# Designing an antibody against ribosomal protein uL29

The target was uL29, a protein of the large ribosomal subunit, from a Chlamydiia bacterium. The site was mostly helical, with exposed glutamates beside a hydrophobic patch.

Target sequence: MSRATELRDQTVEELEATASDLYKELFGLRNTIKGTGARAEKPHLFKEKRQAIARIHTVLREKKKAMSGA

Starting antibody Fv: VH: EVQLLESGGRLVQPGGSLTLSCAASGFTFSGASMSWLRQAPGKGLEWVSGITSIFLLEYYAASVKGRFTISRDNSKNTLYLQMNSLTADDTAVYYCAKGDLSGATPGVFGYWGQGTLVTVSS VL: DIQMTQSPSTLSASVGDRVNITCRASQSIKNKLAWYQQKPGKAPKFLMYKASNLNTGVPSRFSGSGSGTEFTLTISSLQPDDFATYYCQHYYNDLLTFGQGTKVEIK

Predicted structure:
């Protein structure tokens, strides 16, 4: 969904909330797989969510570095 | 009932240092983003610094960056502001504020303490 | 930095008057605007967010409008409790800024 450029336009609090939601969704997907004993029903969703989280953390590191530039 | 109580404001000489505290109650402190704001006598409101709840990201107004440090101790429900290299421009009432995280947009200040006065003077 | 400019700086009004306070942003902040009320010697009180969404407990005589760069706070019929200073604040990015304030005083 969001490219890194779009993420850079969001606040640190917005990015944090989004990442938190993605972590919760990932946890829910893993528990569903465990409960059924099957491999992931939608493996592309795991990859998409992990990649989204990684992009958010990259942008957050950039923002933190810019905020600390005294 | 959300309660925020600032403390630690006093008279300080230029170049001095001071730590402010904000005791919080009536909400889950560890789940709330917190900020410090200030108001110089007879002047308007100025946001000073914020700290997020999950990743504990600190961010600062340009006027205080490098001199002030925000921190929190979730086990004590307490927010802190360490102020260094103080100047007369830092004289203000300092407020502790909580964002309204329940159905509210981040970056608004739904609850405020009563403030603590910091005076920087020779 | 996004500059927030309020007008007027001071407004004289009587009880029952309709009051409009304007807030202008130096660039688009979409609808990410909050309003606060402050009385002398007291902490600010949060009134509304997203330009028009009233906080719980705020009387319905308060309303907000606008988006982009121009915003208005309206008090439809001024009450004695409404004499105060009003501040707008954007939360569009990480560098939060306030307007300089509009003092509403008794005529």
């Amino acid at each position: 969904m969001s490219r890194a450029t779009e993420l850079r336009d969001q606040t640190v609090e917005e990015l944090e909330a989004t990442a938190s939601d993605l972590y919760k969704e990932l946890f829910g997907l893993r528990n569903t797989i465990k409960g059924t004993g099957a491999r992931a029903e939608k493996p592309h969703l795991f990859k998409e969510k992990r990649q989204a989280i990684a992009r958010i953390h990259t942008v957050l590191r950039e923002k933190k570095k810019a905020m600390s530039g005294a | 009932e959300v309660q925020l109580l600032e403390s630690g404001g006093r008279l300080v000489q230029p170049g001095g240092s001071l730590t402010l505290s904000c005791a919080a109650s009536g909400f889950t402190f560890s789940g709330a983003s917190m900020s410090w704001l200030r108001q110089a006598p007879g002047k308007g409101l100025e946001w000073v610094s914020g700290i997020t709840s999950i990743f504990l990201l600190e961010y600062y107004a340009a006027s205080v960056k490098g001199r002030f440090t925000i921190s929190r101790d979730n086990s004590k429900n307490t927010l802190y502001l360490q102020m260094n290299s103080l100047t007369a421009d830092d004289t203000a009432v300092y407020y502790c504020a909580k964002g309204d995280l329940s159905g509210a947009t981040p970056g608004v200040f739904g609850y405020w303490g009563q403030g603590t006065l910091v005076t920087v003077s020779s | 930095d996004i500059q927030m400019t309020q007008s007027p700086s001071t407004l004289s009004a009587s009880v029952g008057d309709r009051v409009n306070i304007t807030c202008r942003a130096s660039q688009s902040i979409k609808n990410k605007l909050a309003w606060y009320q402050q009385k002398p010697g007291k902490a600010p009180k949060f009134l509304m967010y997203k330009a028009s969404n009233l906080n719980t407990g705020v009387p319905s005589r308060f309303s907000g409008s606008g988006s982009g760069t121009e915003f208005t706070l309206t008090i439809s019929s001024l009450q004695p409790d409404d004499f105060a200073t009003y501040y707008c604040q954007h939360y569009y990015n990480d560098l939060l800024t306030f307007g300089q304030g509009t003092k509403v005083e008794i005529k």

HC and LC mark the binder's heavy and light chains, each numbered sequentially; residues without a chain label belong to the target. All structures and outcomes here were computed, and none was checked by experiment. Each step edited the baseline, the best design up to that point.

## 1. HC Ser33 to Trp

HC Ser33, in CDR-H1, hydrogen-bonded to Glu13. Tryptophan was predicted to be deleterious, so the baseline stood. It kept that bond and lay against Val12, Glu13 and Glu16, but HC Tyr59 lost its own bond to Glu13. The bulky ring may have crowded this polar cluster.

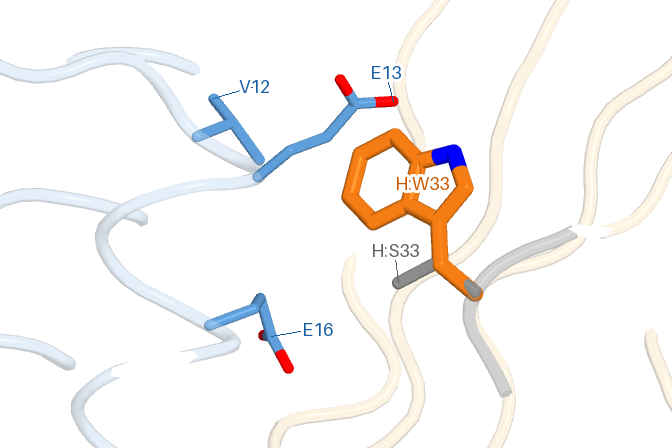
HC Ser33 to Trp, with the old binder overlaid on the new pose: old side chain gray, new orange, and target Val12, Glu13 and Glu16 blue. Only one of the repeated predictions is pictured each time, with dashes for its possible hydrogen bonds; the description keeps to bonds found in a majority of the models.

## 2. HC Leu57 to Ile

HC Leu57, in CDR-H2, rested on Leu60. The edit was predicted to be beneficial and was carried forward. Isoleucine touched both Leu60 and Val12, and HC Thr52 also reached Val12. Branching nearer the backbone probably fitted this hydrophobic surface better.

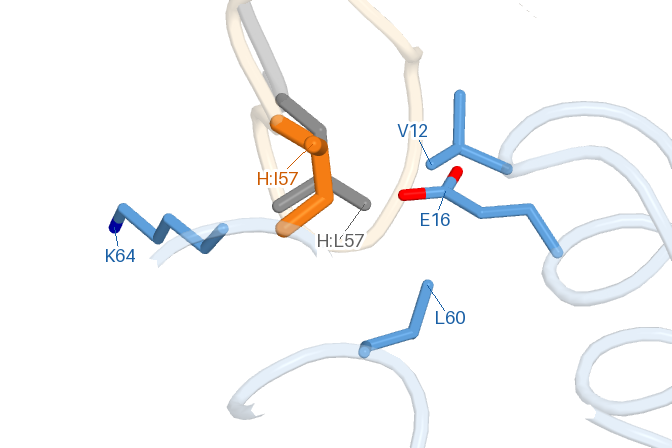
HC Leu57 to Ile, with target Val12, Glu16, Leu60 and Lys64.

## 3. HC Phe55 to Lys and LC Asp94 to Thr

HC Phe55, in CDR-H2, sat against Glu16, Ala19, His57 and Leu60, its backbone bonded to Glu16. LC Asp94, in CDR-L3, touched Thr11, Val12 and Met67, hydrogen-bonded to the Val12 backbone and formed a salt bridge with Lys63.

The pair was predicted to be severely harmful and was dropped. No reliable binding arrangement emerged, so new contacts could not be assigned. Putting a charge on the hydrophobic patch and removing a salt bridge were both plausible causes.

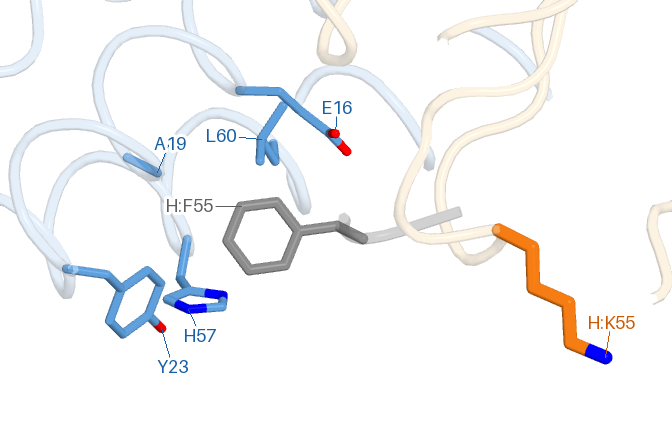
HC Phe55 to Lys, overlaid on the earlier design's pose, with target Glu16, Ala19, Tyr23, His57 and Leu60.

## 4. HC Pro106 to Ala and LC Tyr91 to Ser

HC Pro106, in CDR-H3, leaned on Glu13 and Glu14, while LC Tyr91, in CDR-L3, grazed Thr11. Together the edits were predicted to stabilize the complex, and both entered the baseline. The smaller residues made the same contacts, which left the gain unexplained and attributable to neither alone.

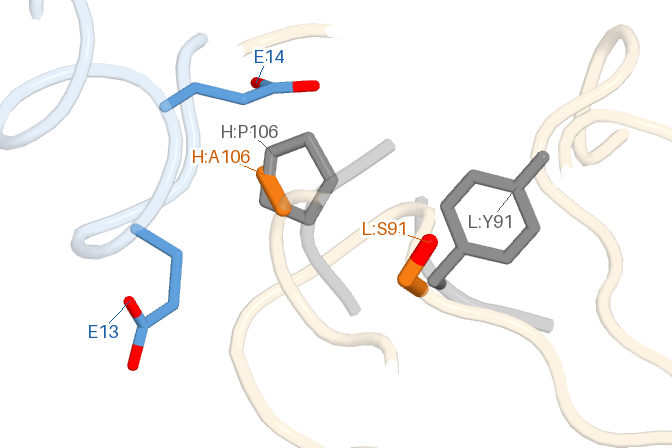
HC Pro106 to Ala and LC Tyr91 to Ser, with target Glu13 and Glu14.

## 5. HC Phe55 to Trp and LC Leu96 to Tyr

HC Phe55 covered the patch around Ala19 and Leu60; LC Leu96, in CDR-L3, had no consistent target contact. The pair was predicted to be neutral and was not kept. Tryptophan additionally reached Ile53 and Ile56 and hydrogen-bonded to His57, while tyrosine met Glu13. The patch apparently had room for a larger ring, but added contacts brought no net gain.

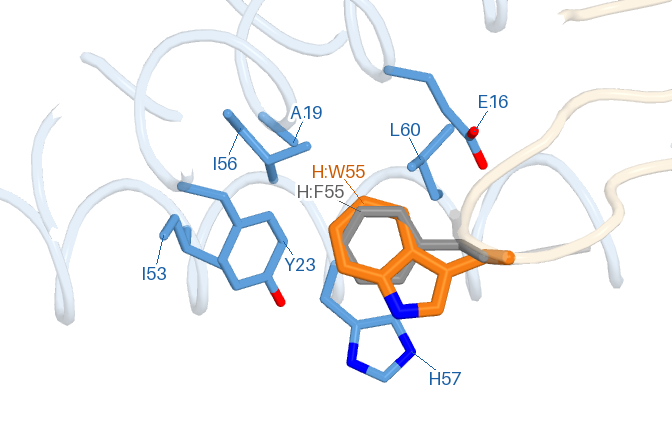
HC Phe55 to Trp, with target residues including Ala19, Ile53, Ile56, His57 and Leu60.

## 6. HC Ser33 to Lys and HC Ser53 to His

HC Ser33 bonded to Glu13, and HC Ser53, in CDR-H2, brushed Glu16. These edits were predicted to destabilize the complex and were discarded. Lysine formed a salt bridge with Glu13, histidine only skimmed Glu16 and Ser20, and HC Thr52 lost Val12. As in step 1, a large side chain at HC position 33 may have been hard to accommodate, even with a complementary charge, although histidine could have contributed.

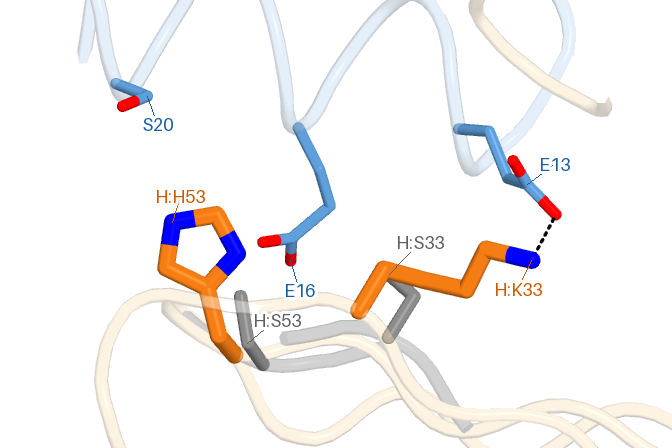
HC Ser33 to Lys and HC Ser53 to His, with target Glu13, Glu16 and Ser20.

## 7. HC Phe55 to Asn and HC Ala106 to Arg

HC Phe55 occupied the hydrophobic patch, and HC Ala106 touched Glu13 and Glu14. The combination was predicted to be strongly deleterious, leaving the baseline unchanged. Asparagine retained only Glu16, and neighbouring HC Ile54 lost Ala19, Ser20 and Tyr23. Arginine met Glu13 and Ala17 without a salt bridge. Lost hydrophobic packing was a likely cause, though the edits were not separated.

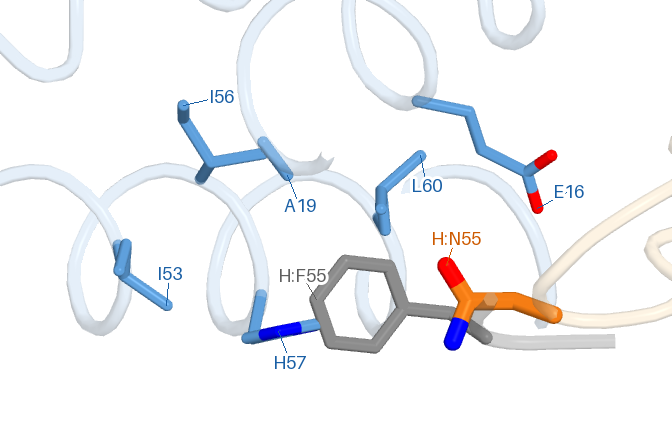
HC Phe55 to Asn, with target residues including Glu16, Ala19, His57 and Leu60.

## 8. HC Gly107 to Ala

HC Gly107, in CDR-H3, made only marginal contact with Glu13. Adding a methyl group was predicted to be very harmful, and glycine stayed. The alanine backbone bonded to Glu13, but HC Ser33 lost its bond there and HC Ile54 lost Ala19 and Ser20. Glycine may have allowed a close approach or loop shape that alanine disturbed.

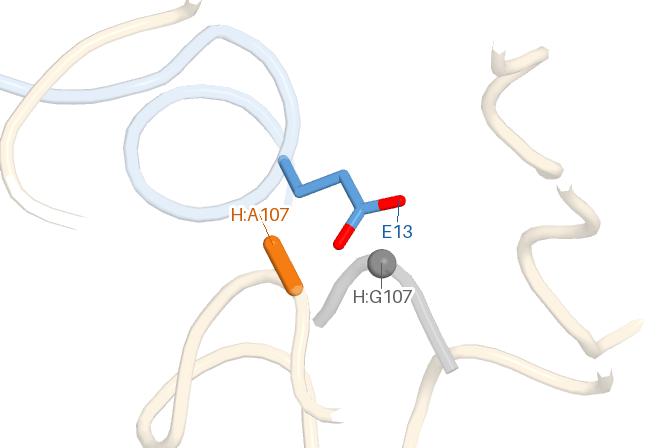
HC Gly107 to Ala, with target Glu13.

## 9. HC Ser53 to Arg and LC Lys32 to Phe

HC Ser53 lightly touched Glu16, while LC Lys32, in CDR-L1, formed a salt bridge with Glu14. The pair was predicted to destabilize the complex greatly and was dropped. Arginine bonded to Glu16 only through its backbone, phenylalanine scarcely reached Glu14, and HC Ile54 and HC Ala106 lost some packing. Giving up a salt bridge without gaining another probably contributed.

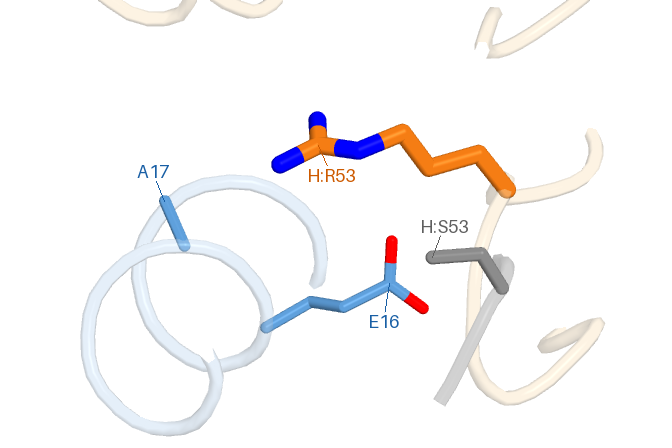
HC Ser53 to Arg, with target Glu16 and Ala17.

## 10. HC Ser53 to Phe and HC Leu101 to Pro

HC Ser53 grazed Glu16, and HC Leu101, in CDR-H3, lay against Glu16 and Ser20. This pair was predicted to be helpful and joined the baseline. Phenylalanine now rested on Ser20, while proline only brushed Ala17. The ring seemingly took over surface that leucine had covered, and proline may have stiffened its loop.

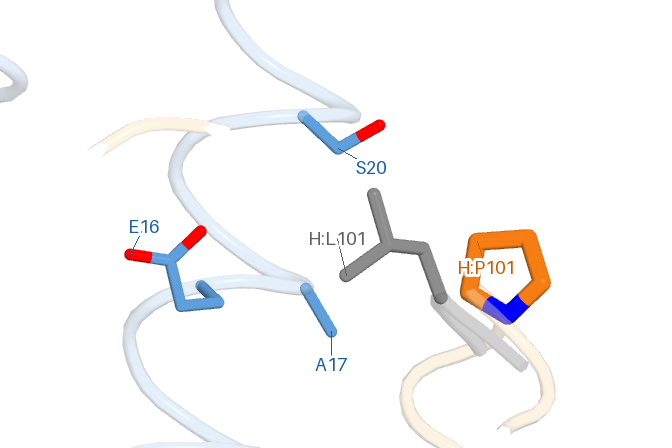
HC Leu101 to Pro, with target Glu16, Ala17 and Ser20.

## 11. HC Leu56 to Val

HC Leu56, in CDR-H2, had a glancing contact with Glu16. Valine was predicted to be harmless but no improvement, so leucine remained. The contact stayed marginal, suggesting that this side chain contributed little to the interface.

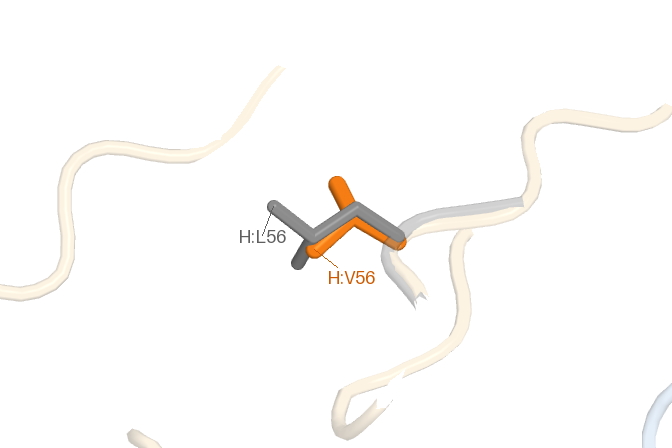
HC Leu56 to Val, with no target residue near enough to draw.

## 12. HC Ile54 to Ala and HC Phe55 to Tyr

In CDR-H2, HC Ile54 covered Ala19, Ser20 and Tyr23, beside HC Phe55 on the hydrophobic patch. The edits were predicted to be deleterious and were set aside. Both backbone bonds to Glu16 survived, but alanine lost isoleucine's packing, and tyrosine lost Ala19 while bonding to His57. HC Ser33 also lost its bond to Glu13. Reduced nonpolar coverage plausibly outweighed the new contacts.

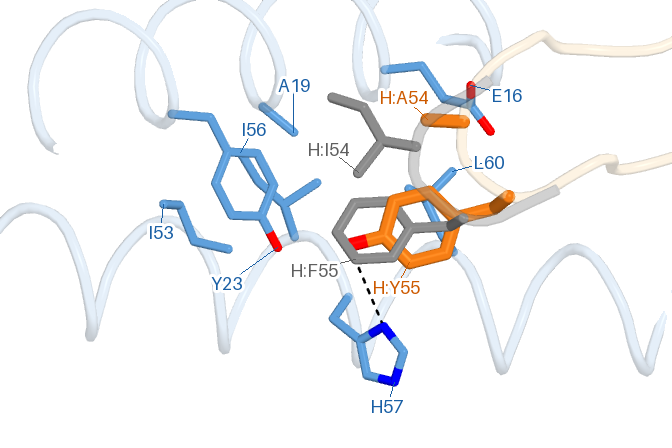
HC Ile54 to Ala and HC Phe55 to Tyr, with target residues including Glu16, Ala19, Tyr23, His57 and Leu60.

## 13. HC Phe53 to Ser and LC Asn93 to Ser

HC Phe53 rested on Ser20, and LC Asn93, in CDR-L3, skimmed Thr11. The pair was predicted to be harmful, so the baseline held. HC Ser53 made a backbone bond to Glu16 but lost Ser20, while LC Ser93 remained peripheral. Losing the ring seemed the likelier cause.

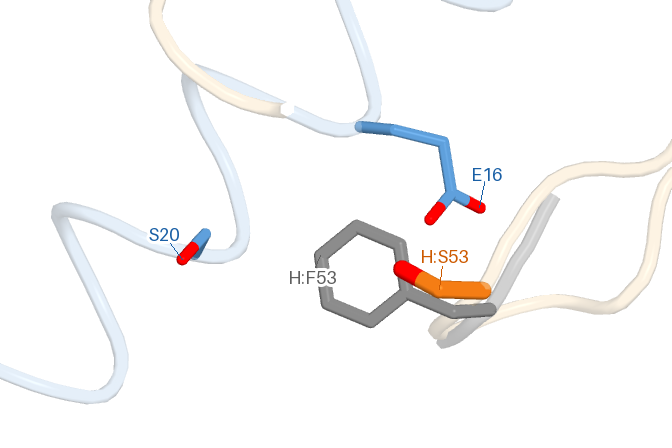
HC Phe53 to Ser, with target Glu16 and Ser20.

## 14. HC Phe53 to Asn

Here HC Phe53, lying against Ser20, was edited alone. Asparagine was predicted to destabilize the complex and was not kept. It left Ser20 and only grazed Glu16. This isolated a preference for phenylalanine over asparagine, probably because the ring covered more of the helix.

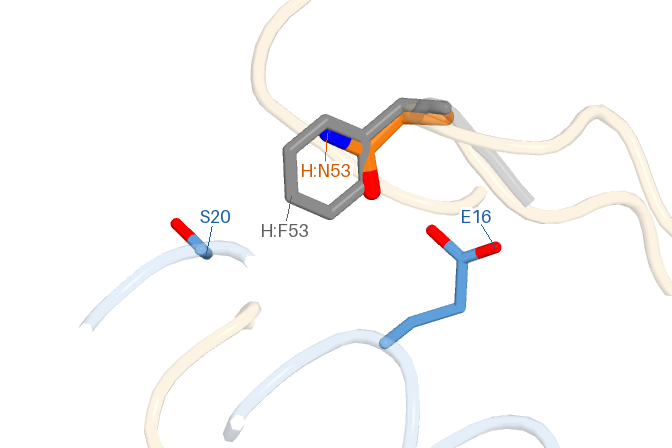
HC Phe53 to Asn, with target Glu16 and Ser20.

## 15. HC Tyr59 to Thr and LC Tyr92 to Leu

HC Tyr59, in CDR-H2, touched Val12, Glu13 and Met67 and hydrogen-bonded to Glu13. LC Tyr92, in CDR-L3, brushed Thr11. The edits were predicted to be neutral, and the baseline stood. Threonine kept only Met67, HC Thr52 lost Val12, and leucine stayed marginal. The contacts did not explain why these losses cost so little.

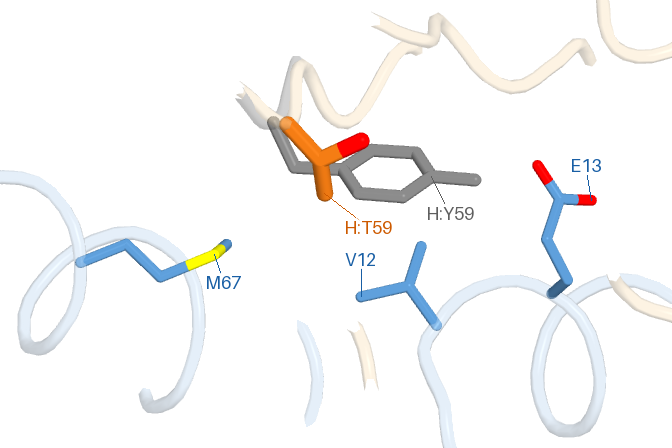
HC Tyr59 to Thr, with target Val12, Glu13 and Met67.

## The resulting design

The best design came from step 10 and was predicted to be far better than the start. It carried HC Ser53 to Phe, HC Leu57 to Ile, HC Leu101 to Pro, HC Pro106 to Ala and LC Tyr91 to Ser.

Final sequence: VH: EVQLLESGGRLVQPGGSLTLSCAASGFTFSGASMSWLRQAPGKGLEWVSGITFIFLIEYYAASVKGRFTISRDNSKNTLYLQMNSLTADDTAVYYCAKGDPSGATAGVFGYWGQGTLVTVSS VL: DIQMTQSPSTLSASVGDRVNITCRASQSIKNKLAWYQQKPGKAPKFLMYKASNLNTGVPSRFSGSGSGTEFTLTISSLQPDDFATYYCQHSYNDLLTFGQGTKVEIK

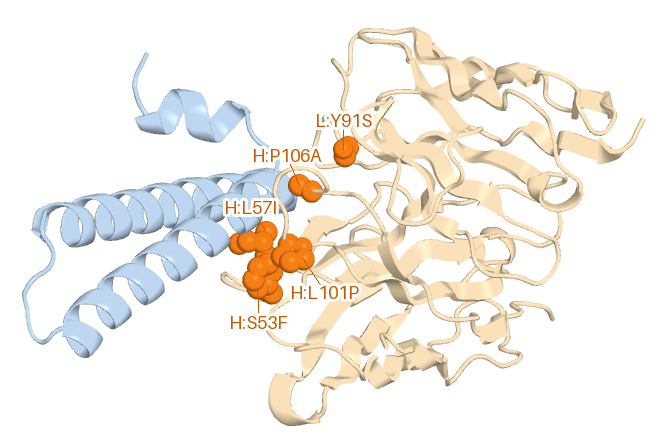
The whole final complex, with the target pale blue, the binder pale orange and side chains that differ from the start as orange spheres.

## What this target wanted from a binder

The predictions favored a hydrophobic CDR-H2: HC Phe53 on Ser20, HC Ile54 on Ala19 and Tyr23, an aromatic ring at HC position 55 against His57 and Leu60, and HC Ile57 spanning Val12 and Leu60. That loop's backbone also held Glu16.

Near Glu13, they favored small residues, namely HC Ser33 and especially HC Gly107, alongside HC Ala106. Paired edits supported keeping the complementary charges of LC Lys32 at Glu14 and LC Asp94 at Lys63. HC Pro101, HC Ala106 and LC Ser91 each arrived with another edit, so their individual value remained uncertain.

The predictions argued against bulk at HC position 33, any growth from glycine to alanine at HC position 107, and small or strongly polar replacements at HC positions 53 to 55. Extra hydrogen bonds or salt bridges were a poor guide to predicted affinity when they came at the expense of existing contacts.